# Substitutions in a nanobody against a DUF4258 domain protein

The target is a DUF4258 domain-containing protein from Pseudanabaena, and the sequence used here may be just one domain of it.

Target sequence: MTLGKHEIKGITLKQIKPLPASTFEKLMVEAGYFRSGSAPTFQGRWFVYFVHSSFGRVEAVYSPDKKVVITAYHPD

The binder is a nanobody (VHH) of 116 residues, numbered sequentially along the chain rather than by an antibody scheme.

Starting sequence: EVQLVESGGGLVQAGGSLRLFCAASGFTVSDNYMAWLRQAPGKRREWVALIITGGDAYYADSVKDRFTISRDNAKNTVSLQMNSLKPEDTAIYFCARKAYPGYDLWGQGTQVTVSS

Computed backbone of the complex, before any changes:
Amino acid sequence: MTLGKHEIKGITLKQIKPLPASTFEKLMVEAGYFRSGSAPTFQGRWFVYFVHSSFGRVEAVYSPDKKVVITAYHPD
Amino acid sequence: EVQLVESGGGLVQAGGSLRLFCAASGFTVSDNYMAWLRQAPGKRREWVALIITGGDAYYADSVKDRFTISRDNAKNTVSLQMNSLKPEDTAIYFCARKAYPGYDLWGQGTQVTVSS
Repeated sequence: MTLGKHEIKGITLKQIKPLPASTFEKLMVEAGYFRSGSAPTFQGRWFVYFVHSSFGRVEAVYSPDKKVVITAYHPD
Repeated sequence: EVQLVESGGGLVQAGGSLRLFCAASGFTVSDNYMAWLRQAPGKRREWVALIITGGDAYYADSVKDRFTISRDNAKNTVSLQMNSLKPEDTAIYFCARKAYPGYDLWGQGTQVTVSS
């Protein structure tokens, strides 16, 4: 998902908003990322973490109900 | 001025336990989300655990029910209790302060080696 300057290595996104979490997760799995867990944000949303052996970490932000991906990026 | 220093790493046999410590200076740990991450040999750094300002804790799926993150506000430290250790837990463990995005302060890391 690209919001502004954020790109996720290994992923080609055709539609940015709204991005259903199931669609995003399929793209991530197909690109070789593994979901490693989640934790709350300061504002009631969710950090959802992914890791790829070559491309590194992705931090995604999901809606409070976890149905929509708001943004995602390599945090480093 | 701000600093994180990890300690407590070492060699442990599989099934054993180890407790890591992270001493913070220049800021208050209880005012921040604090995290542990790890980097196994030949792999990318991955998130392990998070403790939020209210004290609730969250964990990566691979360590849930085996690891416990906690903090000591009087000593301004964060700890990671690691039980039922497996060889795949072998990694350099880093303490970090959570930002959005990512993390804005890192320690030097402490090595944990789990022998089979």

The site on the target is built mainly from strands, including the stretch R35 to T41 and residues F47, Y49, V51, R57, E59, V61, T71 and Y73. Loops contribute F42, H52 to G56, and P75.

All structures and binding changes here are computed, not measured in the lab. Each round alters the running best, which at first is the starting design, a nanobody with no reliably predicted position on the target.

## Round 1: G102M+Y103F

Variant G102M+Y103F shows a predicted loss in affinity and is dropped. In the binder's CDR3, a flexible glycine gains a long hydrophobic side chain and the neighboring tyrosine loses its hydroxyl. Neither design docks reliably, so contacts cannot explain the loss.

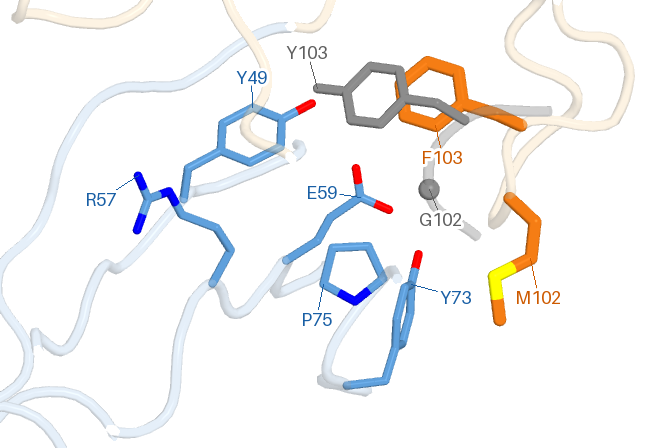
G102M+Y103F near target Y49, R57, E59, Y73 and P75, with old side chains in gray, new ones in orange and target residues in blue. Only one of the repeated predictions is pictured each time, with dashes for its possible hydrogen bonds; only those that persist from model to model count as bonds in the text.

## Round 2: Y33S

With Y33S, binding is expected to decrease relative to the running best. A large aromatic side chain in CDR1 gives way to a small polar one. The binder's placement remains uncertain, and Y33 stays.

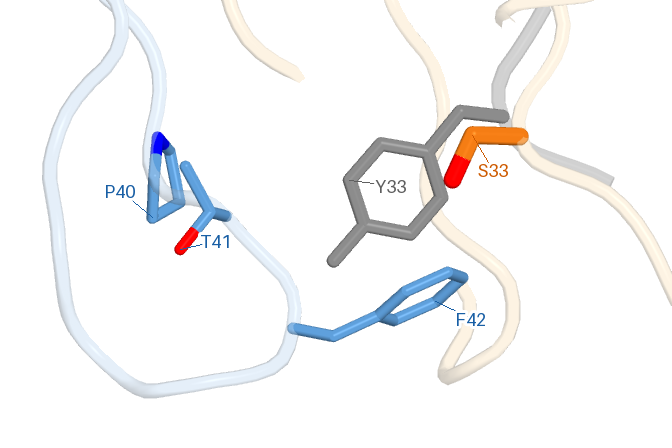
Y33S beside target P40, T41 and F42.

## Round 3: Y33N+Y58F

With Y33N+Y58F, the binder is predicted to grip the target worse. An amide replaces the CDR1 ring, while the CDR2 tyrosine loses only its hydroxyl. No dependable complex emerges, and both substitutions are discarded.

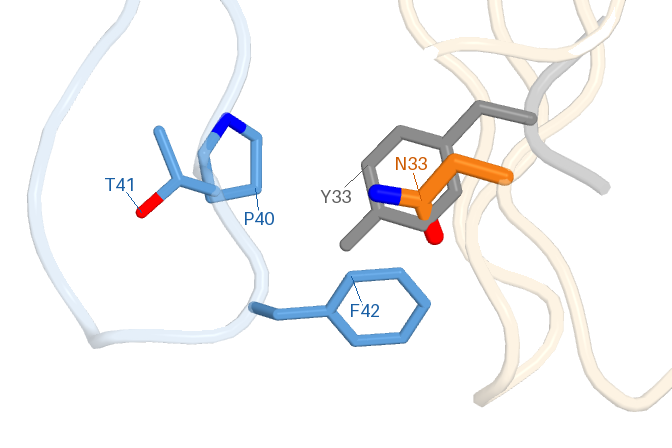
Y33N beside target P40, T41 and F42.

## Round 4: Y33V+Y58F

Variant Y33V+Y58F gives a computed loss in affinity and is set aside. Valine keeps position 33 hydrophobic but is much shorter than tyrosine. Docking is again unresolved, and the two substitutions' effects cannot be separated.

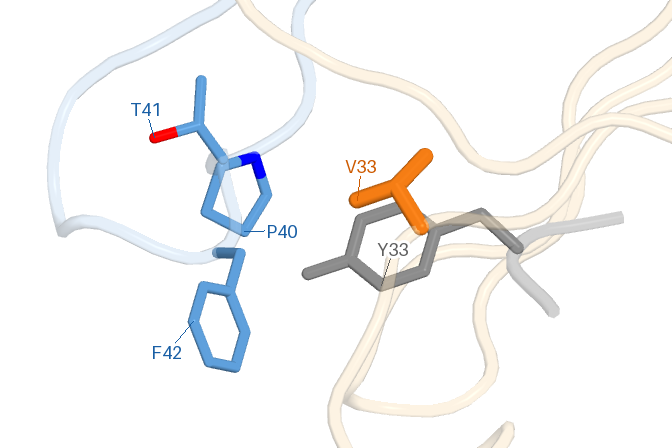
Y33V beside target P40, T41 and F42.

## Round 5: Y33N

With Y33N alone, binding is expected to decrease, so the starting design stands. Asparagine can hydrogen bond but lacks tyrosine's reach and broad surface. It is unfavorable even without Y58F, though no trustworthy contacts show why.

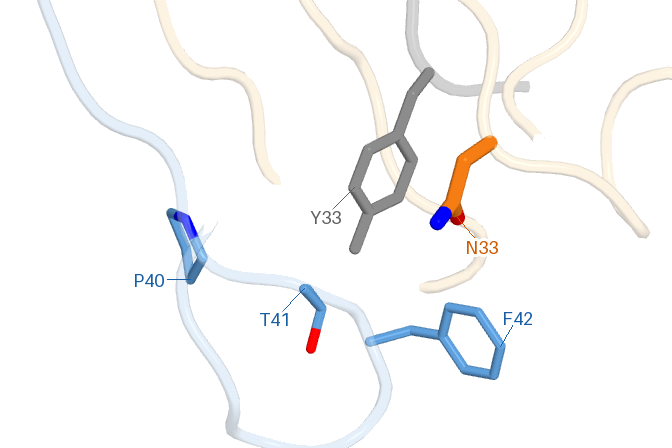
Y33N, made on its own, near target P40, T41 and F42.

## Round 6: G102P

With G102P, the modelled grip on the target is worse. Proline restricts the CDR3 backbone and removes an amide hydrogen, either of which might matter. The binder still has no settled position, and glycine is retained.

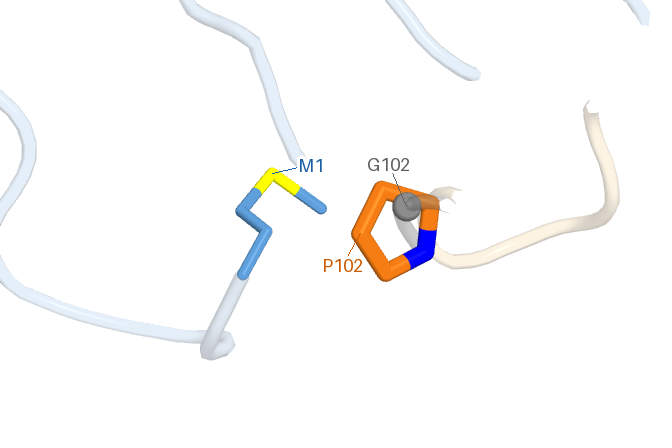
G102P with target M1, the old binder laid onto the new pose.

## Round 7: Y58N

Variant Y58N shows a predicted loss in affinity and is not kept. A small amide replaces the CDR2 ring, reducing the surface available for packing. Neither placement is secure enough to identify a lost contact.

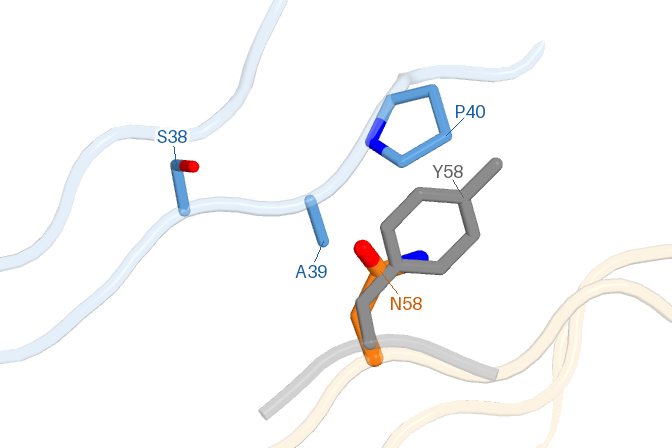
Y58N beside target S38, A39 and P40.

## Round 8: G54S+D56N

With G54S+D56N, binding is expected to increase greatly, and this variant becomes the running best. The binder now takes a defined position, yet neither new CDR2 residue touches the target consistently.

The effect is therefore probably indirect. Serine narrows the backbone conformations open to glycine, and asparagine removes a negative charge while keeping aspartate's shape. Either could favor a loop arrangement suited to binding, but the pair does not reveal which matters.

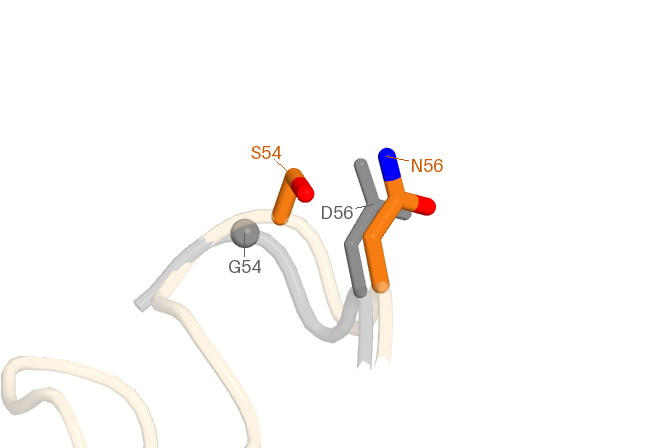
G54S+D56N, with no target residue close enough to be drawn.

## Round 9: Y100L+Y103L

With Y100L+Y103L, the binder is predicted to grip the target far worse, and both CDR3 tyrosines stay. In the running best, Y100 rests against a hydrophobic patch of target F42, F47, V61 and Y73, while Y103 grazes target Y49 and R57.

The variant no longer docks reliably. Leucine is hydrophobic, but it may be too short and the wrong shape to replace a flat ring among aromatic neighbors. This round cannot divide the loss between the two positions.

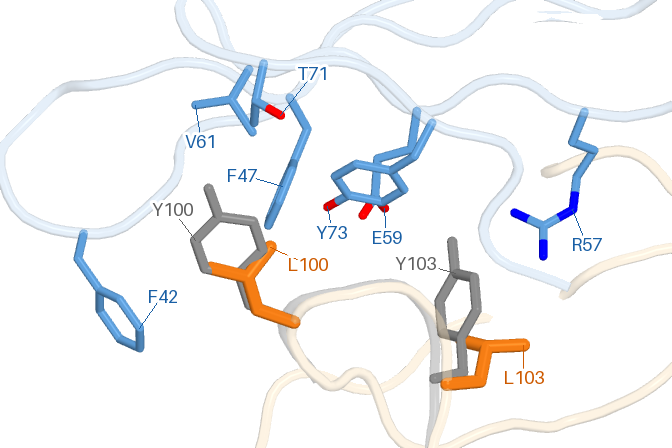
Y100L+Y103L with target F42, F47, R57, E59, V61, T71 and Y73.

## Round 10: I52L+A99R

Variant I52L+A99R gives a large computed loss in affinity and is dropped. Beforehand, I52 in CDR2 lies against target P40, and A99 in CDR3 brushes target F42 and F47. Afterward, the binder's placement is uncertain.

Leucine shifts the branch point of the side chain beside the proline, and arginine brings bulk and charge next to two phenylalanines. Either could disturb the fit.

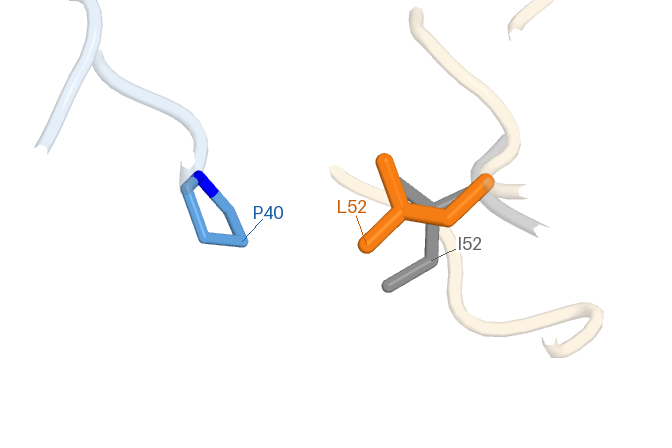
I52L beside target P40.

## Round 11: Y58H

With Y58H, binding is expected to decrease sharply, so the running best is unchanged. Binder Y58 covers target A39 and P40, whereas the histidine variant has no dependable bound position. Tyrosine rings stack well on proline, and the smaller, more polar histidine probably covers this nonpolar surface less well.

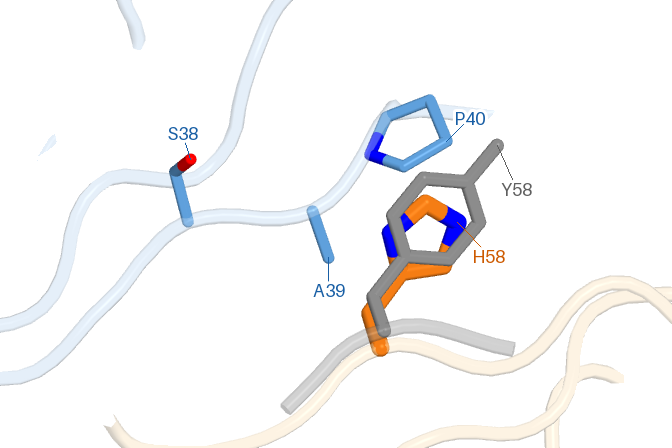
Y58H beside target S38, A39 and P40.

## Round 12: Y33F+Y58E

With Y33F+Y58E, the modelled grip is far worse, and neither substitution is kept. Binder Y33 nestles against target T41 and F42 and hydrogen bonds to the T41 backbone. Phenylalanine retains the ring but lacks the hydroxyl, while glutamate at 58 brings a charge where a ring met target A39 and P40.

The defined docking disappears. Because both changes are plausibly harmful, this round does not establish the value of the Y33 hydroxyl alone.

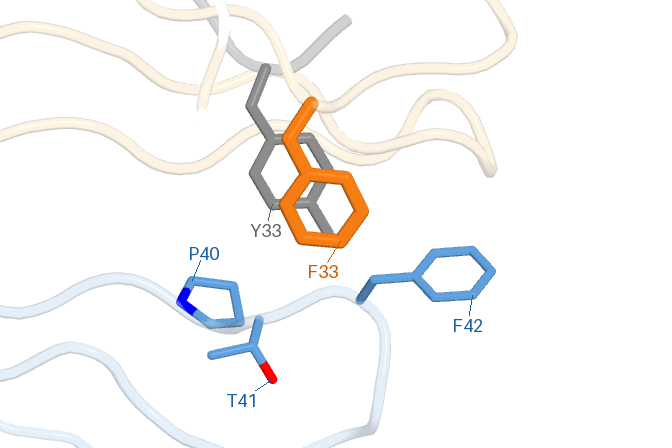
Y33F beside target P40, T41 and F42.

## Round 13: A57G

Variant A57G shows a predicted gain in affinity and becomes the running best, carrying G54S+D56N with it. This CDR2 position makes no lasting target contact as either alanine or glycine, so contacts do not explain the gain. Extra backbone freedom may help neighboring Y58 settle against the target.

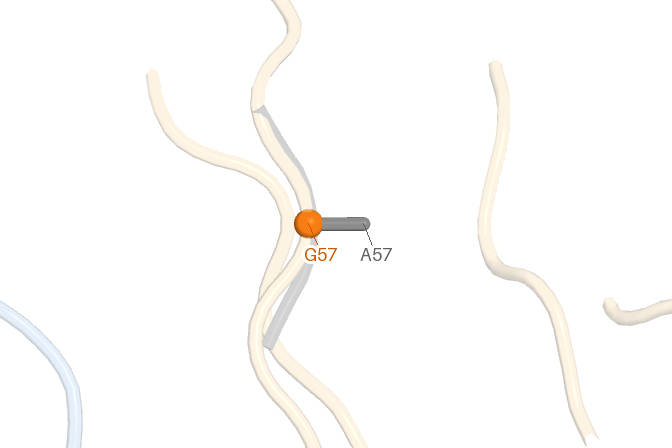
A57G, with no target residue near enough to be shown.

## Round 14: Y103L

With Y103L, binding is expected to fall steeply, and the tyrosine stays. Binder Y103 touches target Y49 and R57 only lightly, and leucine keeps just the slight contact with R57. Elsewhere, the binder's framework residue W47 loses its packing against target A39.

That second loss suggests that Y103 helps hold CDR3, or the whole binder, in position. Y103L alone is costly here, so the loss in round 9 need not have come from Y100L.

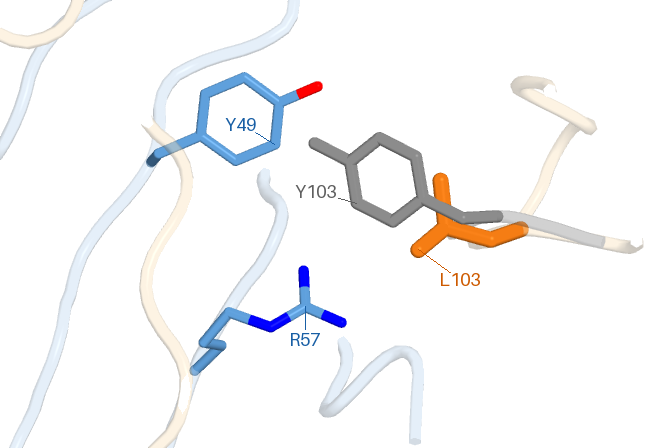
Y103L beside target Y49 and R57.

## Round 15: Y33N

With Y33N, now made in the design carrying G54S+D56N+A57G, the binder is predicted to grip the target far worse. Y33 is kept. Its hydrogen bond to the target T41 backbone and its packing against T41 and F42 give way to an uncertain placement.

This single substitution shows that position 33 matters in itself. Asparagine is probably too short to reach the same backbone group and too small to cover F42, consistent with the earlier losses for short side chains here.

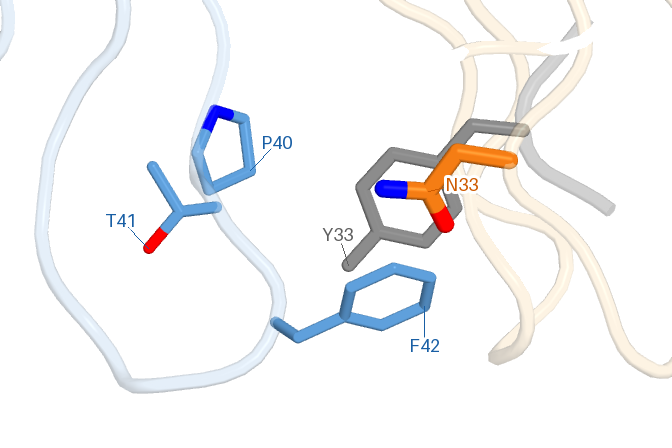
Y33N with target P40, T41 and F42.

## Round 16: Y33H+Y103E

Variant Y33H+Y103E gives a large computed loss in affinity and is discarded. Histidine offers a ring and hydrogen bonding, but with less reach than the tyrosine that meets target T41 and F42. Glutamate at 103 could in principle pair with target R57, yet it gives up the ring beside target Y49. The variant has no reliable docking, and either substitution could be responsible.

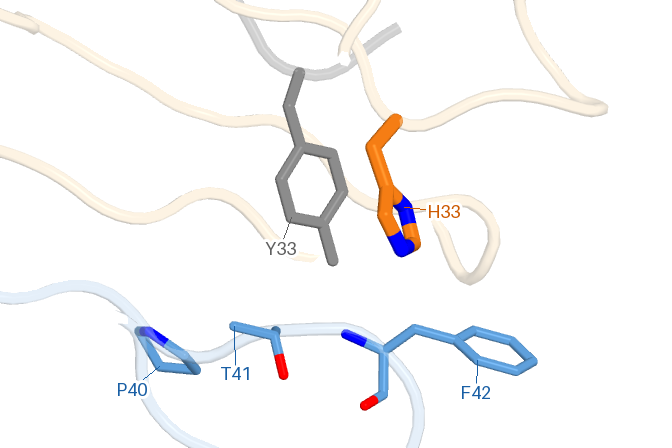
Y33H beside target P40, T41 and F42.

## Round 17: Y58I

With Y58I, binding is expected to decrease greatly, and the running best stands. The tyrosine's packing over target A39 and P40 is replaced by an unresolved placement. Since isoleucine, histidine and asparagine each do worse on their own, the position seems to need a broad, flat ring rather than hydrophobicity or polarity alone.

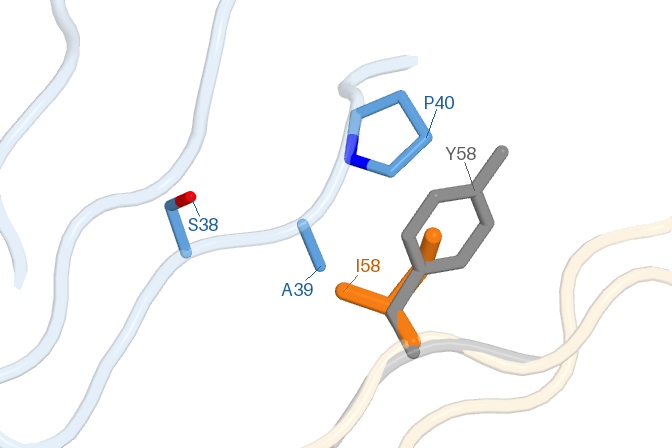
Y58I near target S38, A39 and P40, the variant laid onto the earlier design's pose.

## The resulting design

The best design overall is G54S+D56N+A57G, from round 13. It is predicted to bind far better than the starting design, with a confidently modelled interface.

Final sequence: EVQLVESGGGLVQAGGSLRLFCAASGFTVSDNYMAWLRQAPGKRREWVALIITSGNGYYADSVKDRFTISRDNAKNTVSLQMNSLKPEDTAIYFCARKAYPGYDLWGQGTQVTVSS

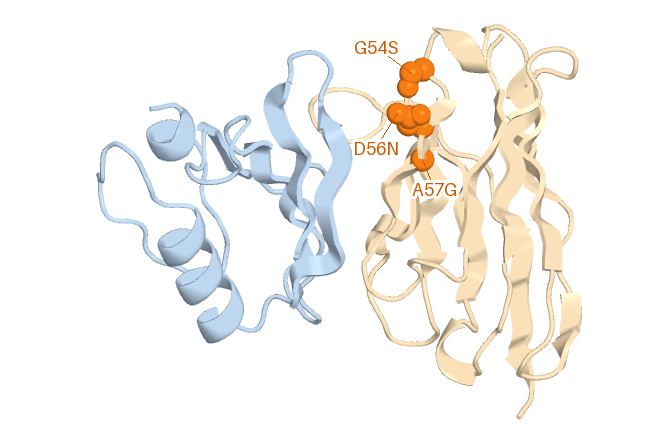
The whole final complex, with the target in pale blue, the binder in pale orange and side chains that differ from the start as orange spheres.

## What this target wants from a binder

The predictions favor large aromatic side chains over the target's nonpolar surfaces. Binder Y33 combines packing on target T41 and F42 with a backbone hydrogen bond. Binder Y58 covers target A39 and P40, assisted by the aliphatic L50 and I52. Binder Y100 lies on target F47, V61 and Y73, with P101 also against Y73, although Y100 is never changed alone. Y103 is worth keeping despite its light contact.

Target E59 is met by polar partners: a salt bridge from binder K98 and a hydrogen bond from the backbone of G102. The framework contributes too. Binder W47 sits against target G37, A39 and Y49, L37 and W106 meet target R57, and E46 meets target V51. Binder R44 and D61 hydrogen bond to the backbone of target S54 and S36, respectively. Apart from G102, these positions go untested, so their roles rest on the modelled structure.

The predictions argue against smaller side chains at binder positions 33, 58 and 103. They also disfavor proline at 102 in the starting design, and I52L+A99R as a pair. What they favor is keeping the contact residues while adjusting CDR2 just outside the interface, with serine at 54 and asparagine at 56 together, and glycine at 57.